Biochemist: The target is a GntR family transcriptional regulator from Bacillota: MFQVDIRSRIPIYEQMYENIRRLILEGHIKEDEQLPSIRELASLLTVNPNTILKAFKQLEQDGYIYALQGRGNFAKKLDVVYRNQEIEGVKKKLKETILEAKLLNIPIETLMDLLKDAYKRGGNQ

The starting nanobody, numbered sequentially along its chain, is: QVQLQESGGGLVQAGGSLRLSCAASGSVSGFFLAGWYRQAPGKQREFVAISLGSATSYAGSVKGRFTISRDNAKNTVYLQMNSLEPEDTAVYYCNVYSGGRFYWGQGTQVTVSA

Folding the sequences together gives this model.
Amino acid sequence: MFQVDIRSRIPIYEQMYENIRRLILEGHIKEDEQLPSIRELASLLTVNPNTILKAFKQLEQDGYIYALQGRGNFAKKLDVVYRNQEIEGVKKKLKETILEAKLLNIPIETLMDLLKDAYKRGGNQ
Amino acid sequence: QVQLQESGGGLVQAGGSLRLSCAASGSVSGFFLAGWYRQAPGKQREFVAISLGSATSYAGSVKGRFTISRDNAKNTVYLQMNSLEPEDTAVYYCNVYSGGRFYWGQGTQVTVSA
């Protein structure tokens, strides 16, 4: 449901940013593919054009799209910066899980064995 | 270059359900937008539902009864239509934005009898 959750702490533009970013990262939007205009998207989604503009500005600032004057907005080639951001996200989630394991007094050697087994057996011990 | 094929239309009694499918073929990179529109005889084509990634939006007349979904791996979009009413009778068209442009399907007839 393209209803921005008004009870969410995440701003409307940020929810739009993340949806578009994900489409680009997952390969559903190819390099140099033109996005719909801000006016078209605002009309189709019944969203304030300024919200879409803000999302597009953030996408451009973060290197996911580029603008050509008089031509519109286009998906940009993914680069090393994107890969590093994904890696850091995974590392953050892993750190959080490790901290919970420490609270439960799980020994480090148990965690190391789990890691080794996961890399060997596709997630089995 | 992209061809859209709708299926799943037909005749159904009021209160019934149908599921429409729209499969894309050809040079499909994926969908930026995917949606459903409908046109009843003598009326203009009207918006039914649209999807941007996992986010969705619906026309007020179908909210709570219709659900749009997509399978990105199959380049297919769906419309689950529940609690159908005679007023839902129309030709249903899928519409996608892919590769920098909009594409429209040929339409599938949905007829809801009283």
């Amino acid at each position: 449901m393209f209803q921005v959750d008004i009870r969410s702490r995440i701003p409307i533009y940020e929810q739009m940013y993340e949806n578009i970013r994900r489409l680009i990262l997952e390969g559903h939007i190819k390099e140099d593919e033109q996005l719909p205009s801000i006016r078209e998207l605002a009309s189709l989604l019944t969203v304030n054009p300024n919200t879409i503009l803000k999302a597009f500005k953030q996408l451009e600032q973060d290197g996911y799209i580029y603008a050509l004057q008089g031509r519109g907005n286009f998906a940009k080639k993914l680069d090393v910066v994107y890969r590093n951001q994904e890696i850091e996200g995974v590392k953050k989630k892993l750190k959080e899980t490790i901290l919970e394991a420490k609270l439960l007094n799980i020994p480090i050697e148990t965690l190391m064995d789990l890691l080794k087994d996961a890399y060997k057996r596709g997630g089995n011990q | 270059q992209v061809q859209l094929q709708e299926s799943g239309g037909g005749l159904v009694q009021a209160g019934g359900s149908l599921r429409l499918s729209c499969a894309a073929s050809g040079s499909v990179s994926g969908f930026f937008l995917a949606g459903w529109y409908r046109q009843a005889p003598g009326k203009q084509r009207e918006f039914v539902a649209i999807s941007l990634g996992s986010a969705t939006s619906y026309a007020g007349s179908v909210k709570g009864r219709f659900t749009i979904s997509r399978d990105n791996a199959k380049n297919t979009v769906y419309l689950q239509m529940n609690s159908l009413e005679p007023e839902d009778t129309a030709v249903y068209y899928c519409n996608v934005y892919s590769g920098g442009r909009f594409y429209w399907g040929q339409g599938t007839q949905v007829t809801v009898s009283a």

Where do they meet?

Structural biologist: The binder's CDR1 and CDR2 cover a nonpolar patch that includes target F2, I20, L41 and L45, with binder F32 among target I20, I29, L35, P36 and L41. CDR3 lies along the target loop from E33 to P36. All structures and outcomes here are computed, with a prediction model's assessment standing in for an assay.

Biochemist: What do Y58→S and S98→I do to the binder?

Structural biologist: Predicted binding is improved, and both are carried forward. In CDR2, Y58 grazes target M1, while serine has no steady partner. CDR3 position 98 only brushes target E33 either way. Binder G30 gains a backbone hydrogen bond with target H28, and binder T56 loses one with target Q3. These contacts don't clearly explain the gain.

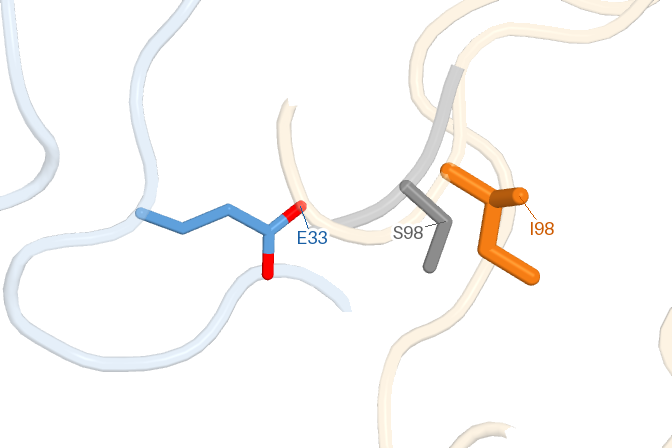
S98→I beside target E33, with the old side chain gray, the new one orange and target residues blue. In every panel, a dashed line is a polar contact in that particular model; the discussion ignores those that don't recur across predictions.

Biochemist: And G30→H with A55→N?

Structural biologist: The pair is predicted to destabilize the complex. In CDR1, histidine keeps the backbone bond to target H28 and leans against that residue. In CDR2, position 55 trades target F2 and V4 for N19. Losing that nonpolar contact may be the cost, though neither mutation is isolated.

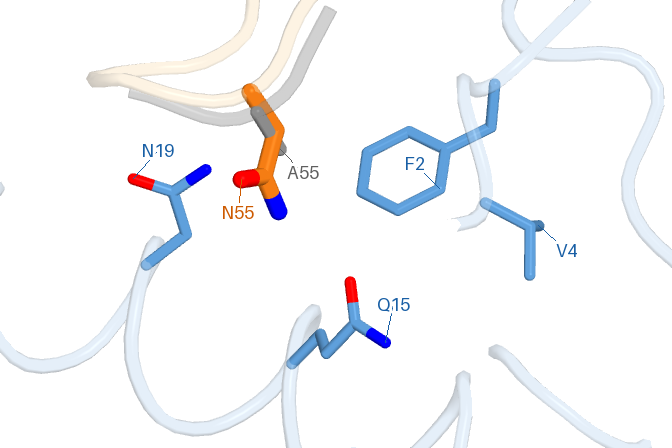
A55→N among target F2, V4, Q15 and N19.

Biochemist: What about G53→K and F102→V?

Structural biologist: Predicted binding is greatly reduced, and the binder has no reliable placement. Beforehand, G53 skims target N19 and L23, and F102 rests on target L44. Lysine may crowd the helix, or valine may be too short.

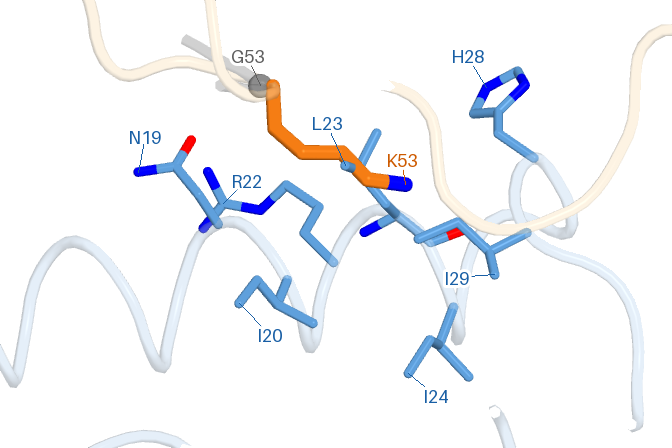
G53→K laid onto the earlier design's pose, near target N19, R22 and L23.

Biochemist: L52→T with F102→W?

Structural biologist: That candidate is far inferior by the score, and its position on the target is uncertain. In the best design so far, L52 touches target M16 and I20, a greasy surface that may suit threonine poorly. Tryptophan could also be too bulky beside target L44.

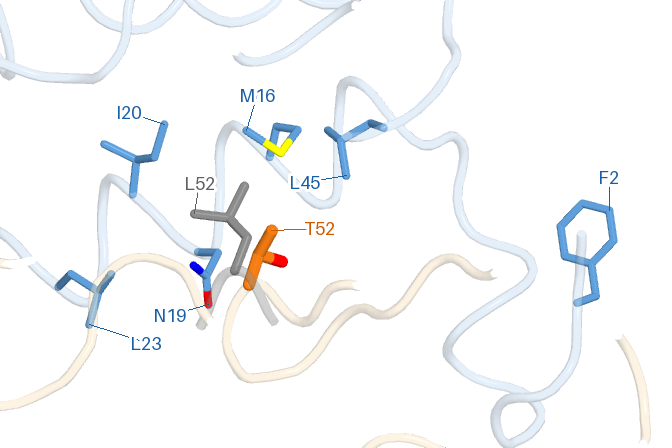
L52→T near target F2, M16 and I20.

Biochemist: What does S57→Y do alone?

Structural biologist: It is predicted to destabilize the complex severely. Both side chains contact target F2, but binder G30 loses its bond to target H28 and binder L52 leaves target I20. Although binder F102 gains target P36, the added ring seems to disturb the wider fit.

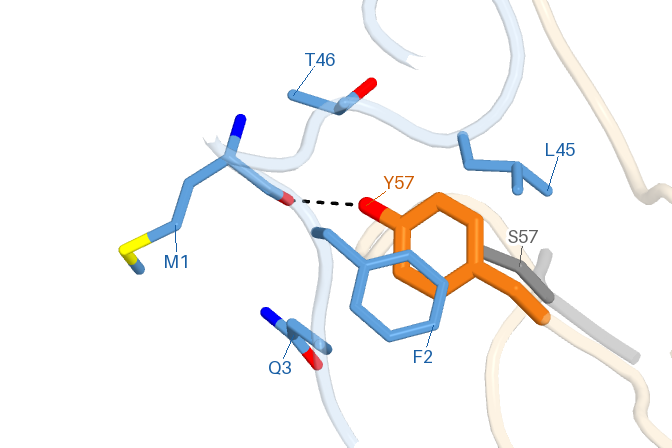
S57→Y near target F2, Q3 and L45.

Biochemist: How about G30→L and S54→N?

Structural biologist: Predicted binding is sharply reduced. Leucine touches target H28 without glycine's backbone bond, though binder F31 gains one there. S54 hydrogen-bonds to target N19 through both backbone and side chain, whereas asparagine only grazes N19 and R22. Among other shifts, binder G99 loses its bond to target E33. The lost polar contacts plausibly outweigh the gains.

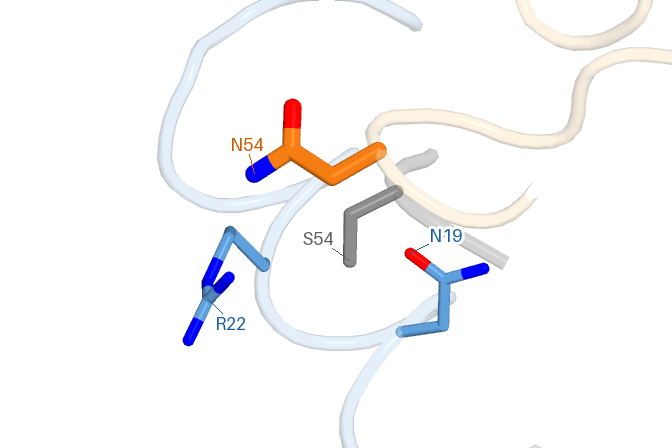
S54→N beside target N19 and R22.

Biochemist: And A55→S?

Structural biologist: It is predicted to stabilize the complex and joins the best design so far. Serine keeps alanine's contacts with target F2 and V4 and adds hydrogen bonds to target Q15 and N19. A small hydroxyl apparently suits this boundary between nonpolar side chains and amides. Binder T56 also regains its bond with target Q3, while binder V28 and L52 pick up target K30 and F2, respectively.

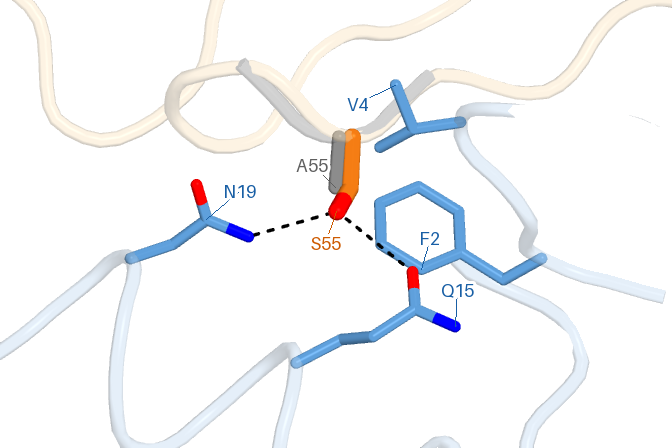
A55→S among target F2, V4, Q15 and N19.

Biochemist: What happens with Y97→F and G100→S in CDR3?

Structural biologist: By the score, this is much inferior. Phenylalanine still lies against target Q34, L35 and P36 but lacks the hydroxyl that bonds to the Q34 and L35 backbone. That loss is a likely cause, even though binder S100 adds its own bond to Q34. Binder G30 also loses its bond with target H28.

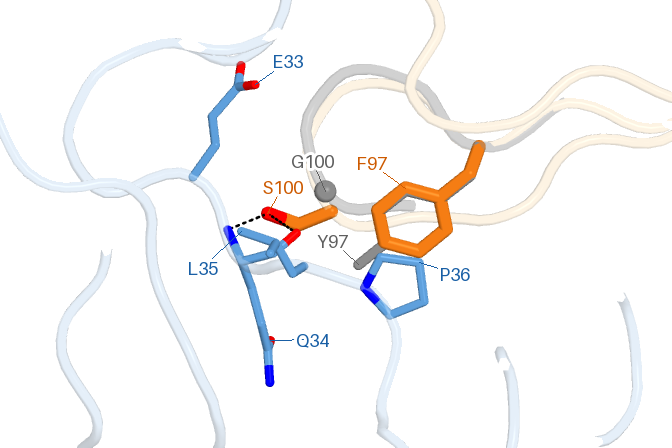
Y97→F and G100→S along target E33, Q34, L35 and P36.

Biochemist: And G30→S with Y97→W?

Structural biologist: Predicted binding is reduced. Serine keeps the backbone bond to target H28 and adds a side-chain bond. Tryptophan covers the same loop as tyrosine and bonds to the backbone of target Q34, but not L35. That missing bond may matter, although the serine could contribute too.

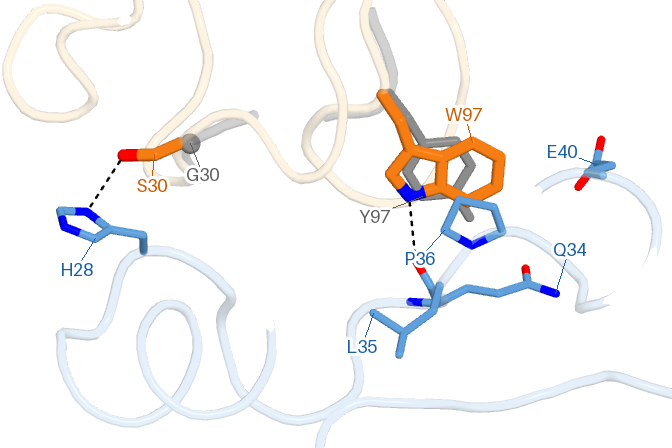
Y97→W and G30→S with target H28, Q34, L35 and P36.

Biochemist: What about S55→T?

Structural biologist: The mutation is predicted to destabilize the complex greatly. Threonine keeps target F2 and the bond to N19, but loses V4 and the bond to Q15. Neighbouring binder T56 loses its bond with target Q3. There may be too little room for the extra methyl group.

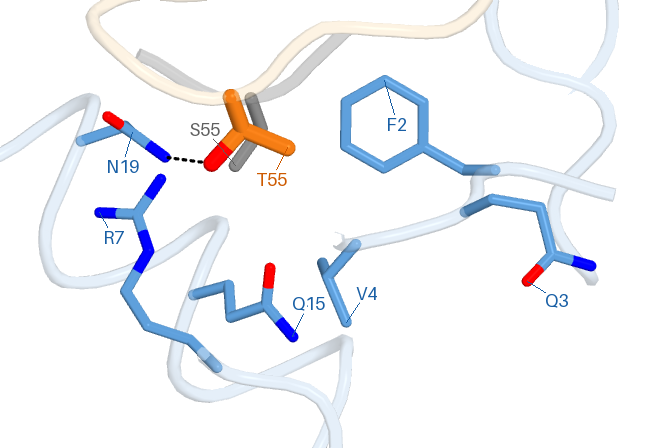
S55→T among target F2, V4, Q15 and N19.

Biochemist: And T56→I?

Structural biologist: Predicted binding is essentially unchanged, so threonine stays. Isoleucine only brushes target F2 and Q3, losing the backbone bond with Q3, while the backbone of binder L52 gains one to target N19. These may offset each other.

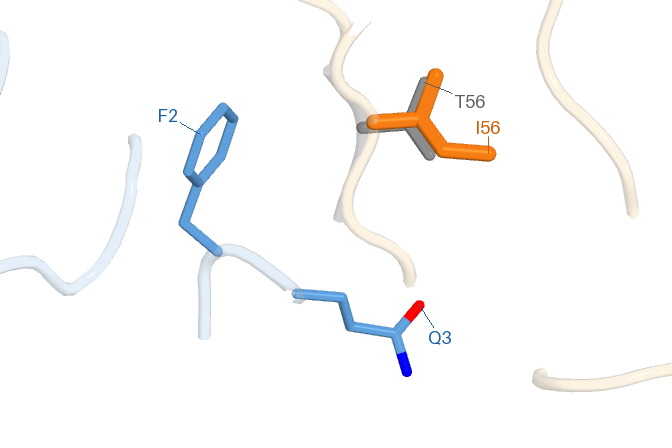
T56→I beside target F2 and Q3.

Biochemist: How do L33→P and S54→E fare?

Structural biologist: They are far inferior by the score, with no dependable arrangement of the complex. The mutations replace a leucine that contacts target L41 and a serine that bonds to target N19. Proline might distort CDR1, and glutamate might be too long for serine's place.

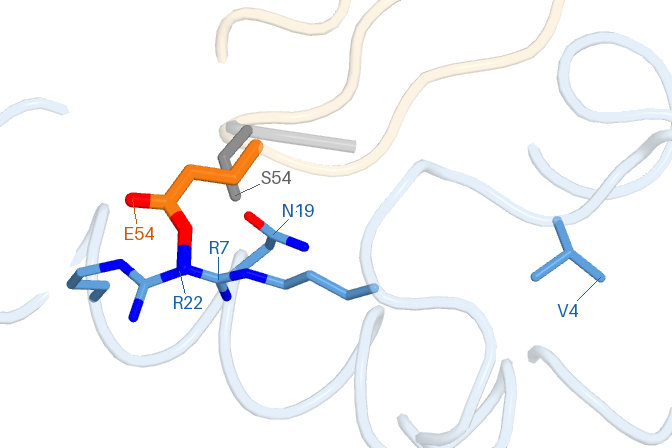
S54→E near target R7, N19 and R22.

Biochemist: What about S54→G?

Structural biologist: Predicted binding is reduced. Glycine retains the backbone bond to target N19 but cannot make the side-chain one, which suggests the hydroxyl contributes. A looser CDR2 might also explain why binder L52 loses target F2 and binder T56 its bond with target Q3.

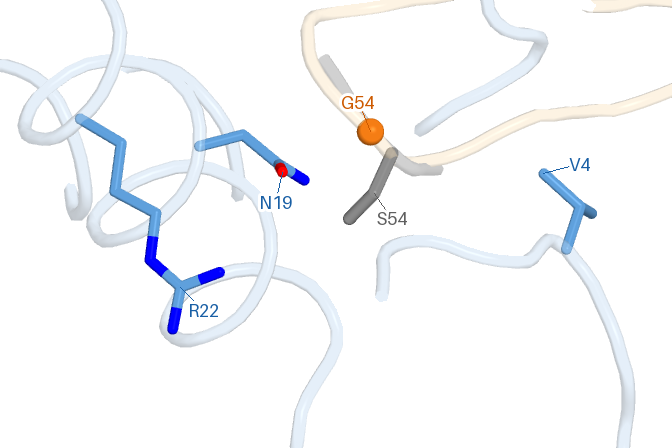
S54→G near target V4, N19 and R22.

Biochemist: And Y97→V?

Structural biologist: It is predicted to destabilize the complex badly, leaving no trustworthy pose to inspect. Valine has neither the ring that covers target Q34 to P36 nor the hydroxyl that reaches their backbone, so it probably removes an anchor.

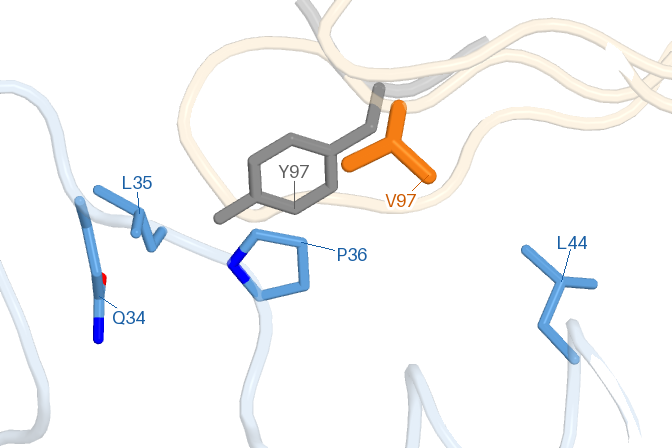
Y97→V beside target Q34, L35 and P36.

Biochemist: What does L33→E do?

Structural biologist: Predicted binding is drastically reduced, and the binder cannot be placed with confidence. Leucine sits against target L41, and burying a charge on that nonpolar helix face is likely costly.

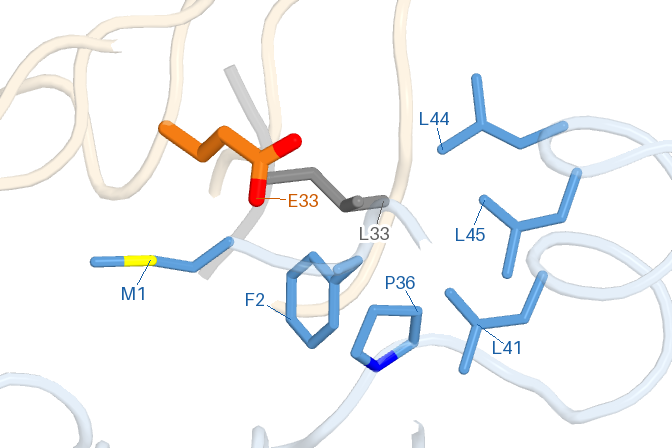
L33→E near target L41, L44 and L45.

Biochemist: S55→N together with Y97→L?

Structural biologist: This candidate is much inferior by the score, and its docking is unresolved. Asparagine may not fit serine's niche by target Q15 and N19, while leucine cannot reproduce tyrosine's bonds to target Q34 and L35. Either could be responsible.

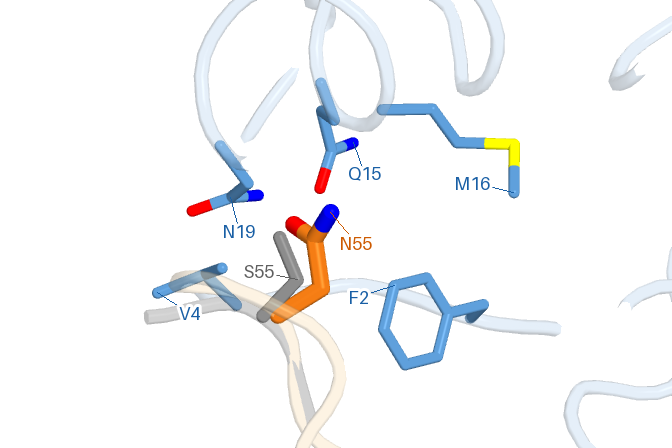
S55→N laid onto the earlier design's pose, near target F2, V4, Q15 and N19.

Biochemist: And L52→Y with T56→Q?

Structural biologist: Predicted binding is strongly reduced. Position 52 exchanges target F2 and I20 for N19 and L45, and glutamine has no steady partner where threonine bonds with target Q3. Binder F102 gains target E40, but binder L33 and S55 lose target L41 and F2, respectively. Tyrosine may be too large for leucine's place.

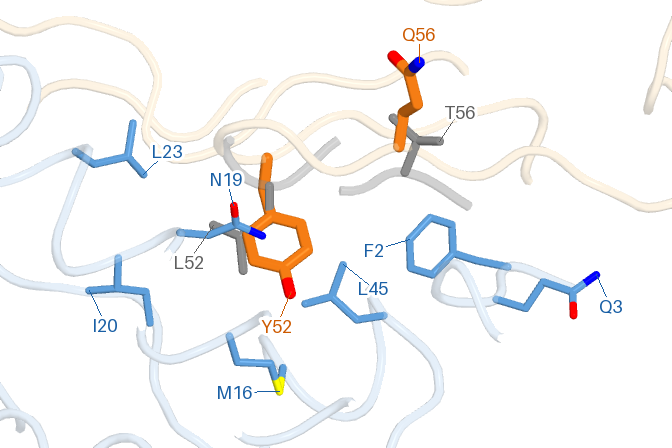
L52→Y and T56→Q near target F2, Q3, N19, I20 and L45.

Biochemist: Which design comes out best overall?

Structural biologist: The one carrying A55→S, Y58→S and S98→I, which is superior to the start by the score and has a confidently predicted interface: QVQLQESGGGLVQAGGSLRLSCAASGSVSGFFLAGWYRQAPGKQREFVAISLGSSTSSAGSVKGRFTISRDNAKNTVYLQMNSLEPEDTAVYYCNVYIGGRFYWGQGTQVTVSA

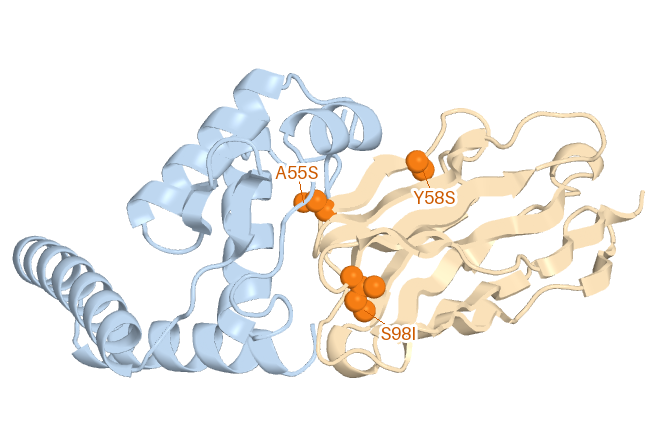
The final complex, with the target pale blue, the binder pale orange and the side chains from A55→S, Y58→S and S98→I as orange spheres.

Biochemist: So what does this target want from a binder?

Structural biologist: The predictions favor a nonpolar centre edged with well-fitted hydrogen bonds. Binder L33 and L52 suit target L41, F2 and I20. Binder F32, I50 and F102 complete that centre, though none is varied alone. At binder position 97, tyrosine is favored, apparently for both its ring and its bonds to the backbone of target Q34 and L35. At binder positions 54 and 55, serines supply small hydroxyls for target N19 and, from 55, Q15.

The predictions disfavor a negative charge at binder position 33, removing the side chain at 54, branching at 55, a large ring at 57 and a short aliphatic residue at 97. They also lean toward keeping binder G30, L52 and G53, but that evidence comes only from paired mutations.